A lysine in a short loop between two helices marks this site, with a second lysine close by and, farther along the surface, a patch of nonpolar side chains. The target is a HEAT repeat domain-containing protein from a marine sediment metagenome, possibly just one domain of it, and the binder is an antibody Fv. All structures and binding effects described here are computed, and none has been measured.

Target: MAENKDVEGLIGVLIHNKNKHIVKRAIFALGEIKDKKAVEPLIEVGLKSGLITIRSAAIRALGDIGSNEAVKPLTMLMNDEKEKLNVREEISEVLGKIASEEVVTSLIAALG

Starting design: VH: QVQLQQPGAELVKPGASVKLSCKASGYTFTDYLMHWVKQRPGHGLEWIGEIDPETGQTNYNEKIQKKATLTADKSSSTAFMQLSSLTSEDSAVYYCAREIGAGGMDVWGAGTTVTVSS VL: DILLTQSPAILSVSPGERVSFSCRASQSIWRTLHWYQQRTNGSPRLLIKYASYSESGIPSRFSGSGSGTDFTLSINSVESEDIANYYCQQNDHLTVTFGSGTKLEIK

Numbering is sequential along each chain. Binder residues are labelled HC (heavy chain) or LC (light chain), and unlabelled residues belong to the target. The loop lysine is K18, initially salt-bridged to HC D106 and LC E55.

## Variant 1: CDR-L2

LC Y50->D sharply decreases predicted affinity. The tyrosine lies against I15 and V45, whereas with aspartate the model finds no reliable binding arrangement. A small, charged side chain probably covers this nonpolar patch poorly.

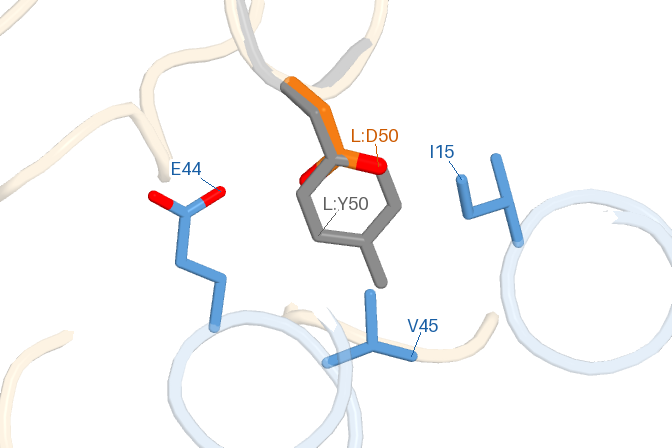
LC Y50->D laid onto the earlier pose near I15, E44 and V45, with the old side chain gray, the new one orange and target residues blue. The close-ups each come from a single predicted structure, whose polar contacts are dashed; the discussion ignores those that don't recur across predictions.

## Variant 2: CDR-H1, CDR-H3 and CDR-L3

With HC T30->S / HC D31->K / HC I100->R / LC N91->R, computed binding goes down. The binder shifts: HC K31 and HC R100 meet E32, replacing contacts with K20, H21 and K18, and LC R91 lands near the like-charged R25. Added positive charge may disfavor the lysine-rich loop, but no swap is isolated.

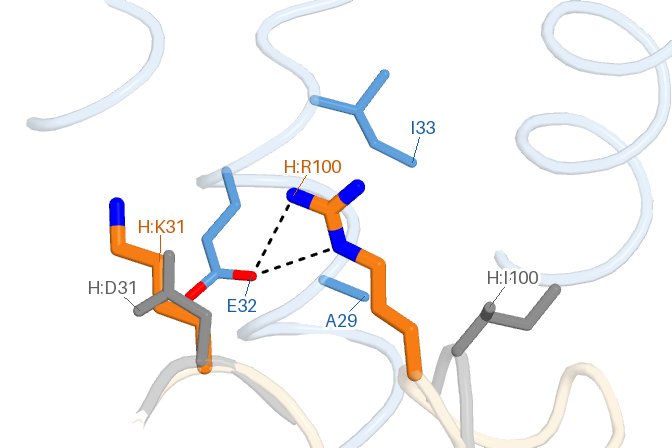
HC I100->R / HC D31->K near A29, E32 and I33, with the old binder laid onto the new pose.

## Variant 3: CDR-H3

HC A102->Q increases predicted affinity and becomes the best design so far. Alanine touches V45 and K48, while glutamine keeps V45 and hydrogen-bonds to S49. The neighboring HC G101 gains a backbone hydrogen bond with G50, so the loop may be better seated overall.

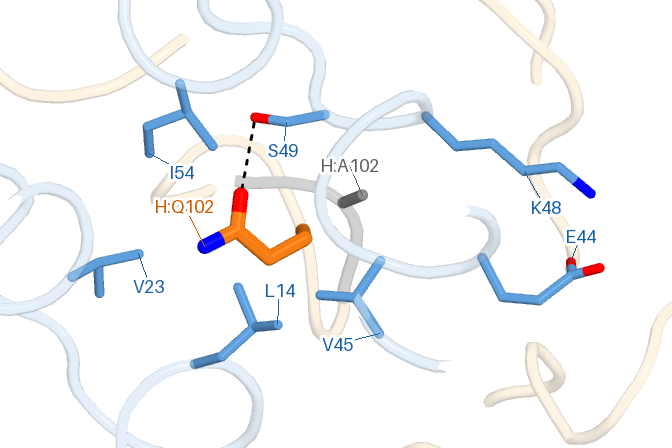
HC A102->Q near V45, K48 and S49.

## Variant 4: CDR-L2

LC Y50->K is far less likely to bind, by the model. The ring's contact with I15 and V45 again gives way to an uncertain pose. Since either charge has this effect, the patch seems to favor an uncharged partner.

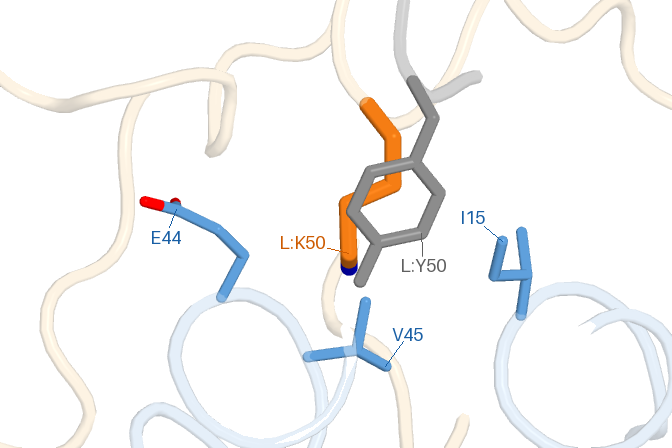
LC Y50->K near I15, E44 and V45.

## Variant 5: CDR-H2, CDR-H3 and CDR-L2

HC N59->Y / HC I100->M / HC G101->E / LC Y53->R sends computed binding steeply down. The binder docks differently, with HC Y59 at H21 and R25, HC E101 at I52 and LC R53 salt-bridged to E89. These apparently fail to replace the old contacts of HC I100 with K18 and K20, HC G101 with G50, and LC Y53 with I15 and H16.

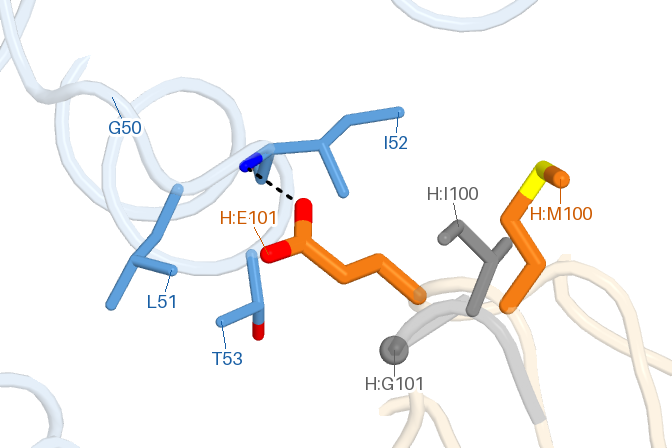
HC G101->E / HC I100->M near G50, L51 and I52, with the old binder laid onto the new pose.

## Variant 6: CDR-L2

After LC Y53->T, predicted affinity decreases. Tyrosine spans I15 and H16, but threonine reaches only H16. The lost nonpolar contact is a likely cause.

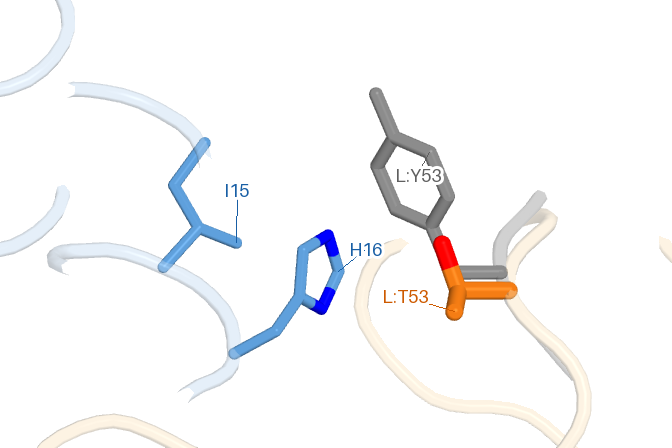
LC Y53->T beside I15 and H16.

## Variant 7: CDR-H2, CDR-H3, CDR-L1 and CDR-L2

HC D52->L / HC D106->Q / LC T32->S / LC Y50->F is much less likely to bind, by the model. No dependable pose emerges. The swaps remove the charge that pairs HC D106 with K18 and the hydroxyl of LC Y50, and alter light contacts with L51 and E44. Their effects cannot be separated.

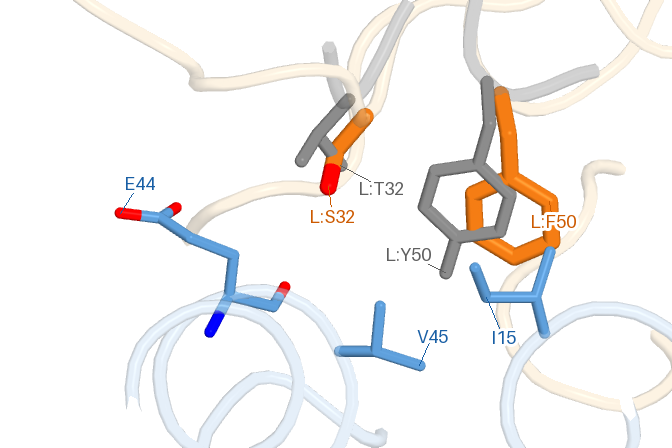
LC Y50->F / LC T32->S laid onto the earlier pose near I15, E44 and V45.

## Variant 8: CDR-H1, CDR-H3, CDR-L2 and CDR-L3

Computed binding goes down with HC D31->P / HC D106->G / LC Y50->S / LC D92->A. The binder takes another pose, with HC P31 against I52. Giving up salt bridges to K20 and K18 along with the ring over I15 and V45 plausibly leaves too little to hold the old one.

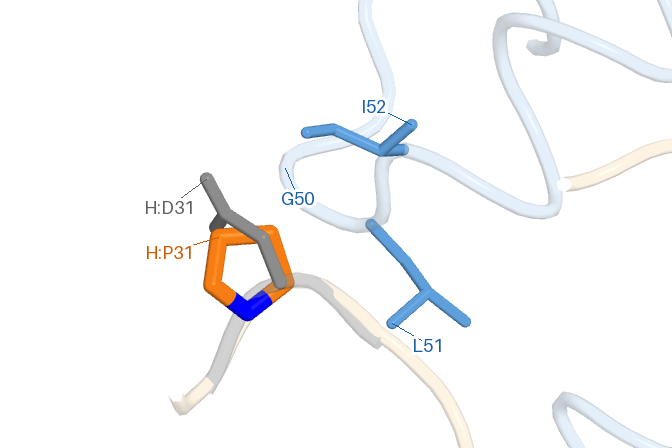
HC D31->P near G50, L51 and I52, with the old binder laid onto the new pose.

## Variant 9: CDR-L3

LC N91->R, this time alone, is more likely to bind, by the model, and is carried forward. Asparagine only grazes K48, whereas arginine reaches G50, and LC H93 gains a backbone hydrogen bond with K48. The longer side chain seems to help secure this target loop, a benefit not seen alongside the other swaps of variant 2.

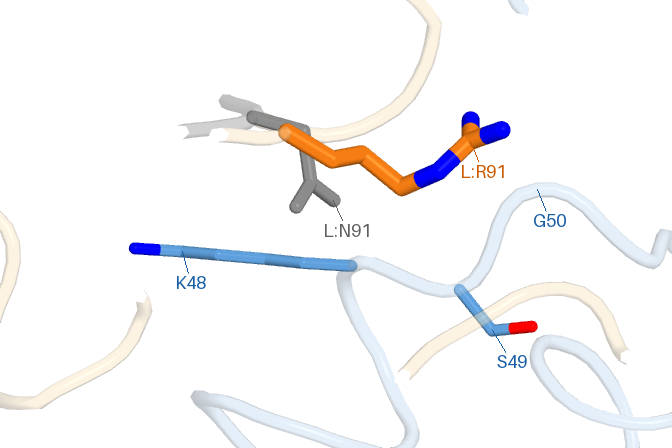
LC N91->R beside K48, S49 and G50.

## Variant 10: CDR-H1

HC L33->N greatly decreases predicted affinity. Leucine rests on G50 and L51. Asparagine keeps L51 and hydrogen-bonds to the G50 backbone, but HC D31 loses its salt bridge with K20. The new bond apparently cannot make up for leucine's nonpolar surface.

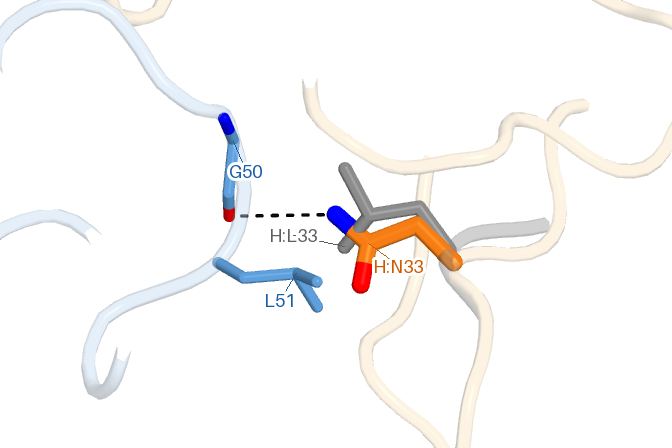
HC L33->N beside G50 and L51.

## Variant 11: CDR-H3, CDR-L1 and CDR-L3

With HC Q102->A / HC D106->Y / LC I29->V / LC L94->S, computed binding goes up, making this the best design so far. The restored HC A102 fits against V45, K48 and S49, and HC Y106 lies against K18 without the former salt bridge. LC V29 and LC S94 only brush K48 and K82. An aromatic ring can suit lysine's long side chain, but the gain belongs to the whole set.

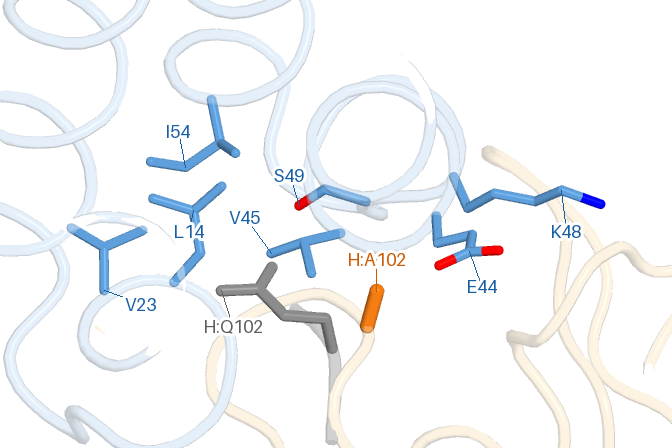
HC Q102->A near V45, K48 and S49.

## Variant 12: CDR-H2, CDR-H3 and CDR-L1

Predicted affinity decreases steeply for HC E54->T / HC I100->T / HC Y106->I / LC S28->T. HC T54 lacks the glutamate's salt bridge to K20, and HC T100 also loses K20, though it and HC I106 still touch K18. A looser hold on K20 may contribute.

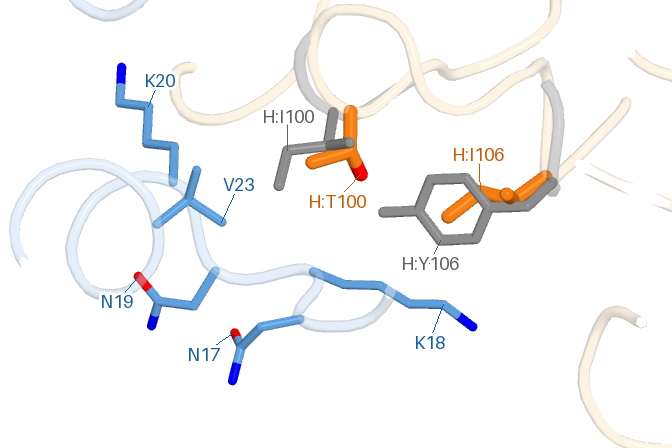
HC I100->T / HC Y106->I near K18, N19 and K20.

## Variant 13: CDR-L2

LC Y53->E is far less likely to bind, by the model. Glutamate hydrogen-bonds to H16 but misses I15, and the pose shifts, taking HC D31 off K20 and H21. As with threonine, touching H16 alone appears insufficient.

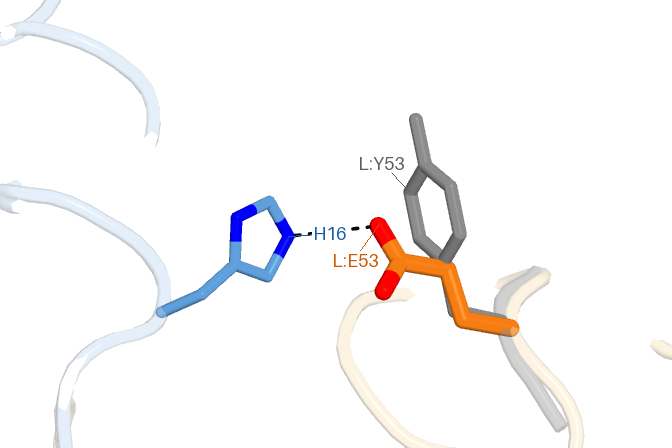
LC Y53->E beside H16, with the old binder laid onto the new pose.

## Variant 14: CDR-H3 and the light-chain CDRs

HC G101->T / LC R31->Y / LC E55->Q / LC D92->R brings computed binding far down. LC R31's salt bridges with E40 and E44 disappear, as do LC E55's with K18 and HC G101's backbone bond with G50. LC R92 merely skims K48 and M76. Any of these changes could matter.

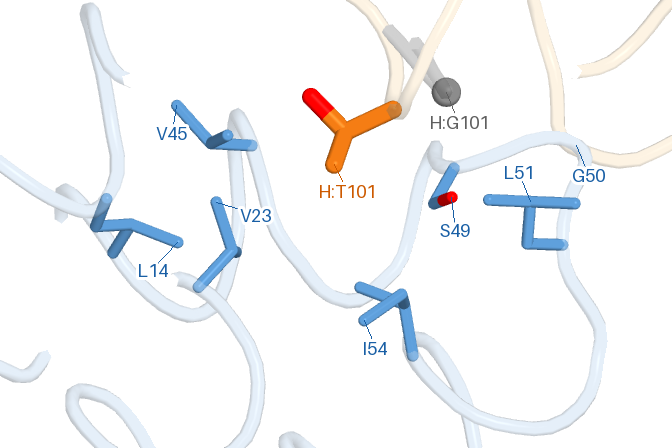
HC G101->T among V45, S49, G50 and L51.

## Variant 15: CDR-H3

HC G101->A leaves predicted affinity about the same, so glycine stays. The backbone hydrogen bond moves from G50 to S49, suggesting that a methyl group fits here with a little adjustment.

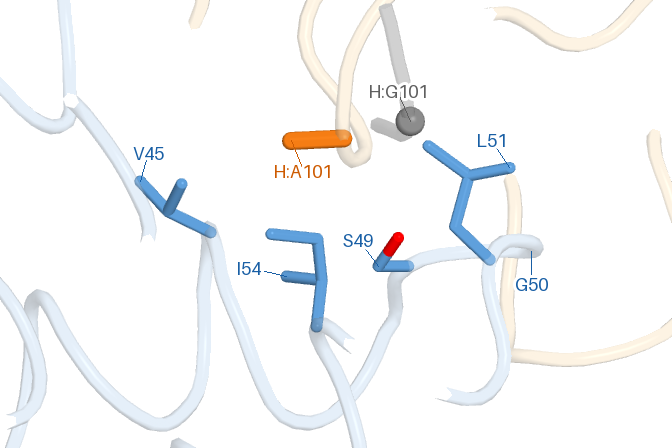
HC G101->A near V45, S49 and G50.

## Variant 16: CDR-L3

With LC R91->Q, computed binding goes down sharply. In the best design so far, arginine hydrogen-bonds to the K48 backbone, while glutamine only grazes K48 and G50. Like the original asparagine, it is probably too short.

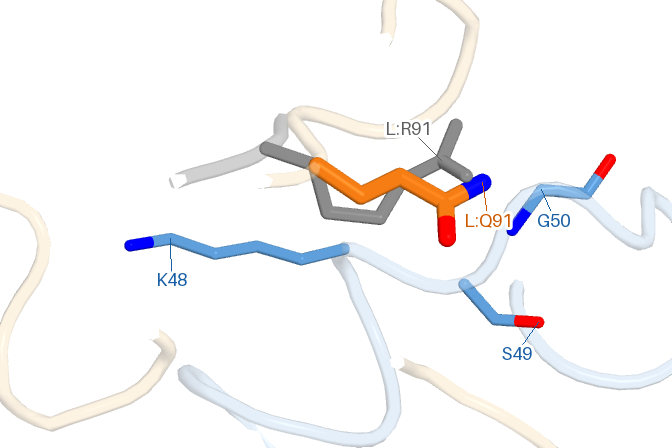
LC R91->Q beside K48, S49 and G50.

## Variant 17: CDR-H1

HC L33->D causes a large decrease in predicted affinity. Aspartate keeps L51 but loses G50, and the backbone bond between HC G101 and G50 also goes. Together with the asparagine result, this points to a nonpolar preference.

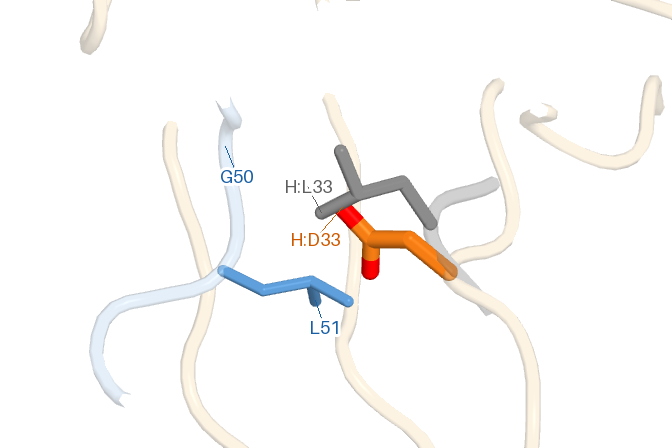
HC L33->D beside G50 and L51.

## Variant 18: CDR-H3

HC G101->R is much less likely to bind, by the model. In place of glycine's bond with G50, arginine hydrogen-bonds to the backbone of L14, I15 and N17. Meanwhile HC D31 loses its K20 salt bridge and HC I100 its K20 contact, so the bulk probably disturbs the surrounding fit.

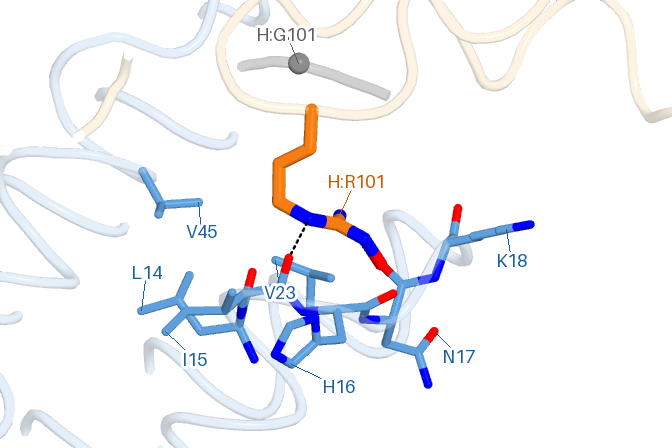
HC G101->R near L14, I15, N17 and V45.

## The resulting design

Variant 11 is the best overall, with a confidently modelled interface and far higher predicted affinity than the start. Its net changes are HC D106->Y / LC I29->V / LC N91->R / LC L94->S.

Final design: VH: QVQLQQPGAELVKPGASVKLSCKASGYTFTDYLMHWVKQRPGHGLEWIGEIDPETGQTNYNEKIQKKATLTADKSSSTAFMQLSSLTSEDSAVYYCAREIGAGGMYVWGAGTTVTVSS VL: DILLTQSPAILSVSPGERVSFSCRASQSVWRTLHWYQQRTNGSPRLLIKYASYSESGIPSRFSGSGSGTDFTLSINSVESEDIANYYCQQRDHSTVTFGSGTKLEIK

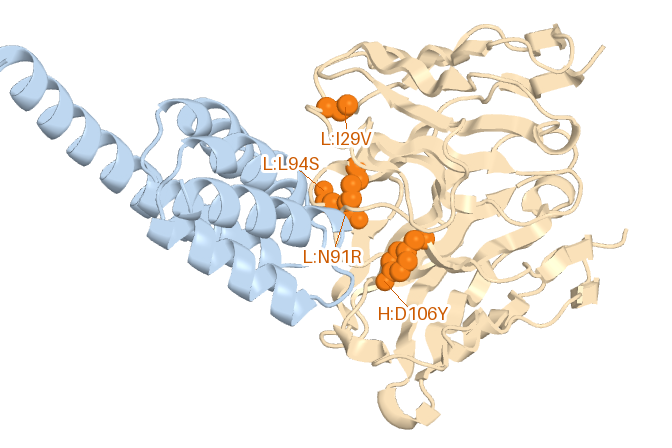
The final complex, with the target pale blue, the binder pale orange and side chains that differ from the start as orange spheres.

## What the target wants

The predictions favor tyrosines at LC 50 and LC 53 over I15, V45 and H16, leucine at HC 33 against G50 and L51, and arginine at LC 91 reaching the K48 backbone. HC 101 does best with glycine or alanine, while HC 102 accommodates alanine or glutamine, depending on context.

Changed only in combinations, and so less certain, are the acids HC D31 and HC E54 facing K20, LC E55 facing K18, LC R31 facing E40 and E44, and the packing of HC I100 and HC Y106 on K18.

The model disfavors charge at LC 50, loss of the ring at LC 53, polar residues at HC 33, bulk at HC 101 and shorter side chains at LC 91, even when the swap brings a new hydrogen bond.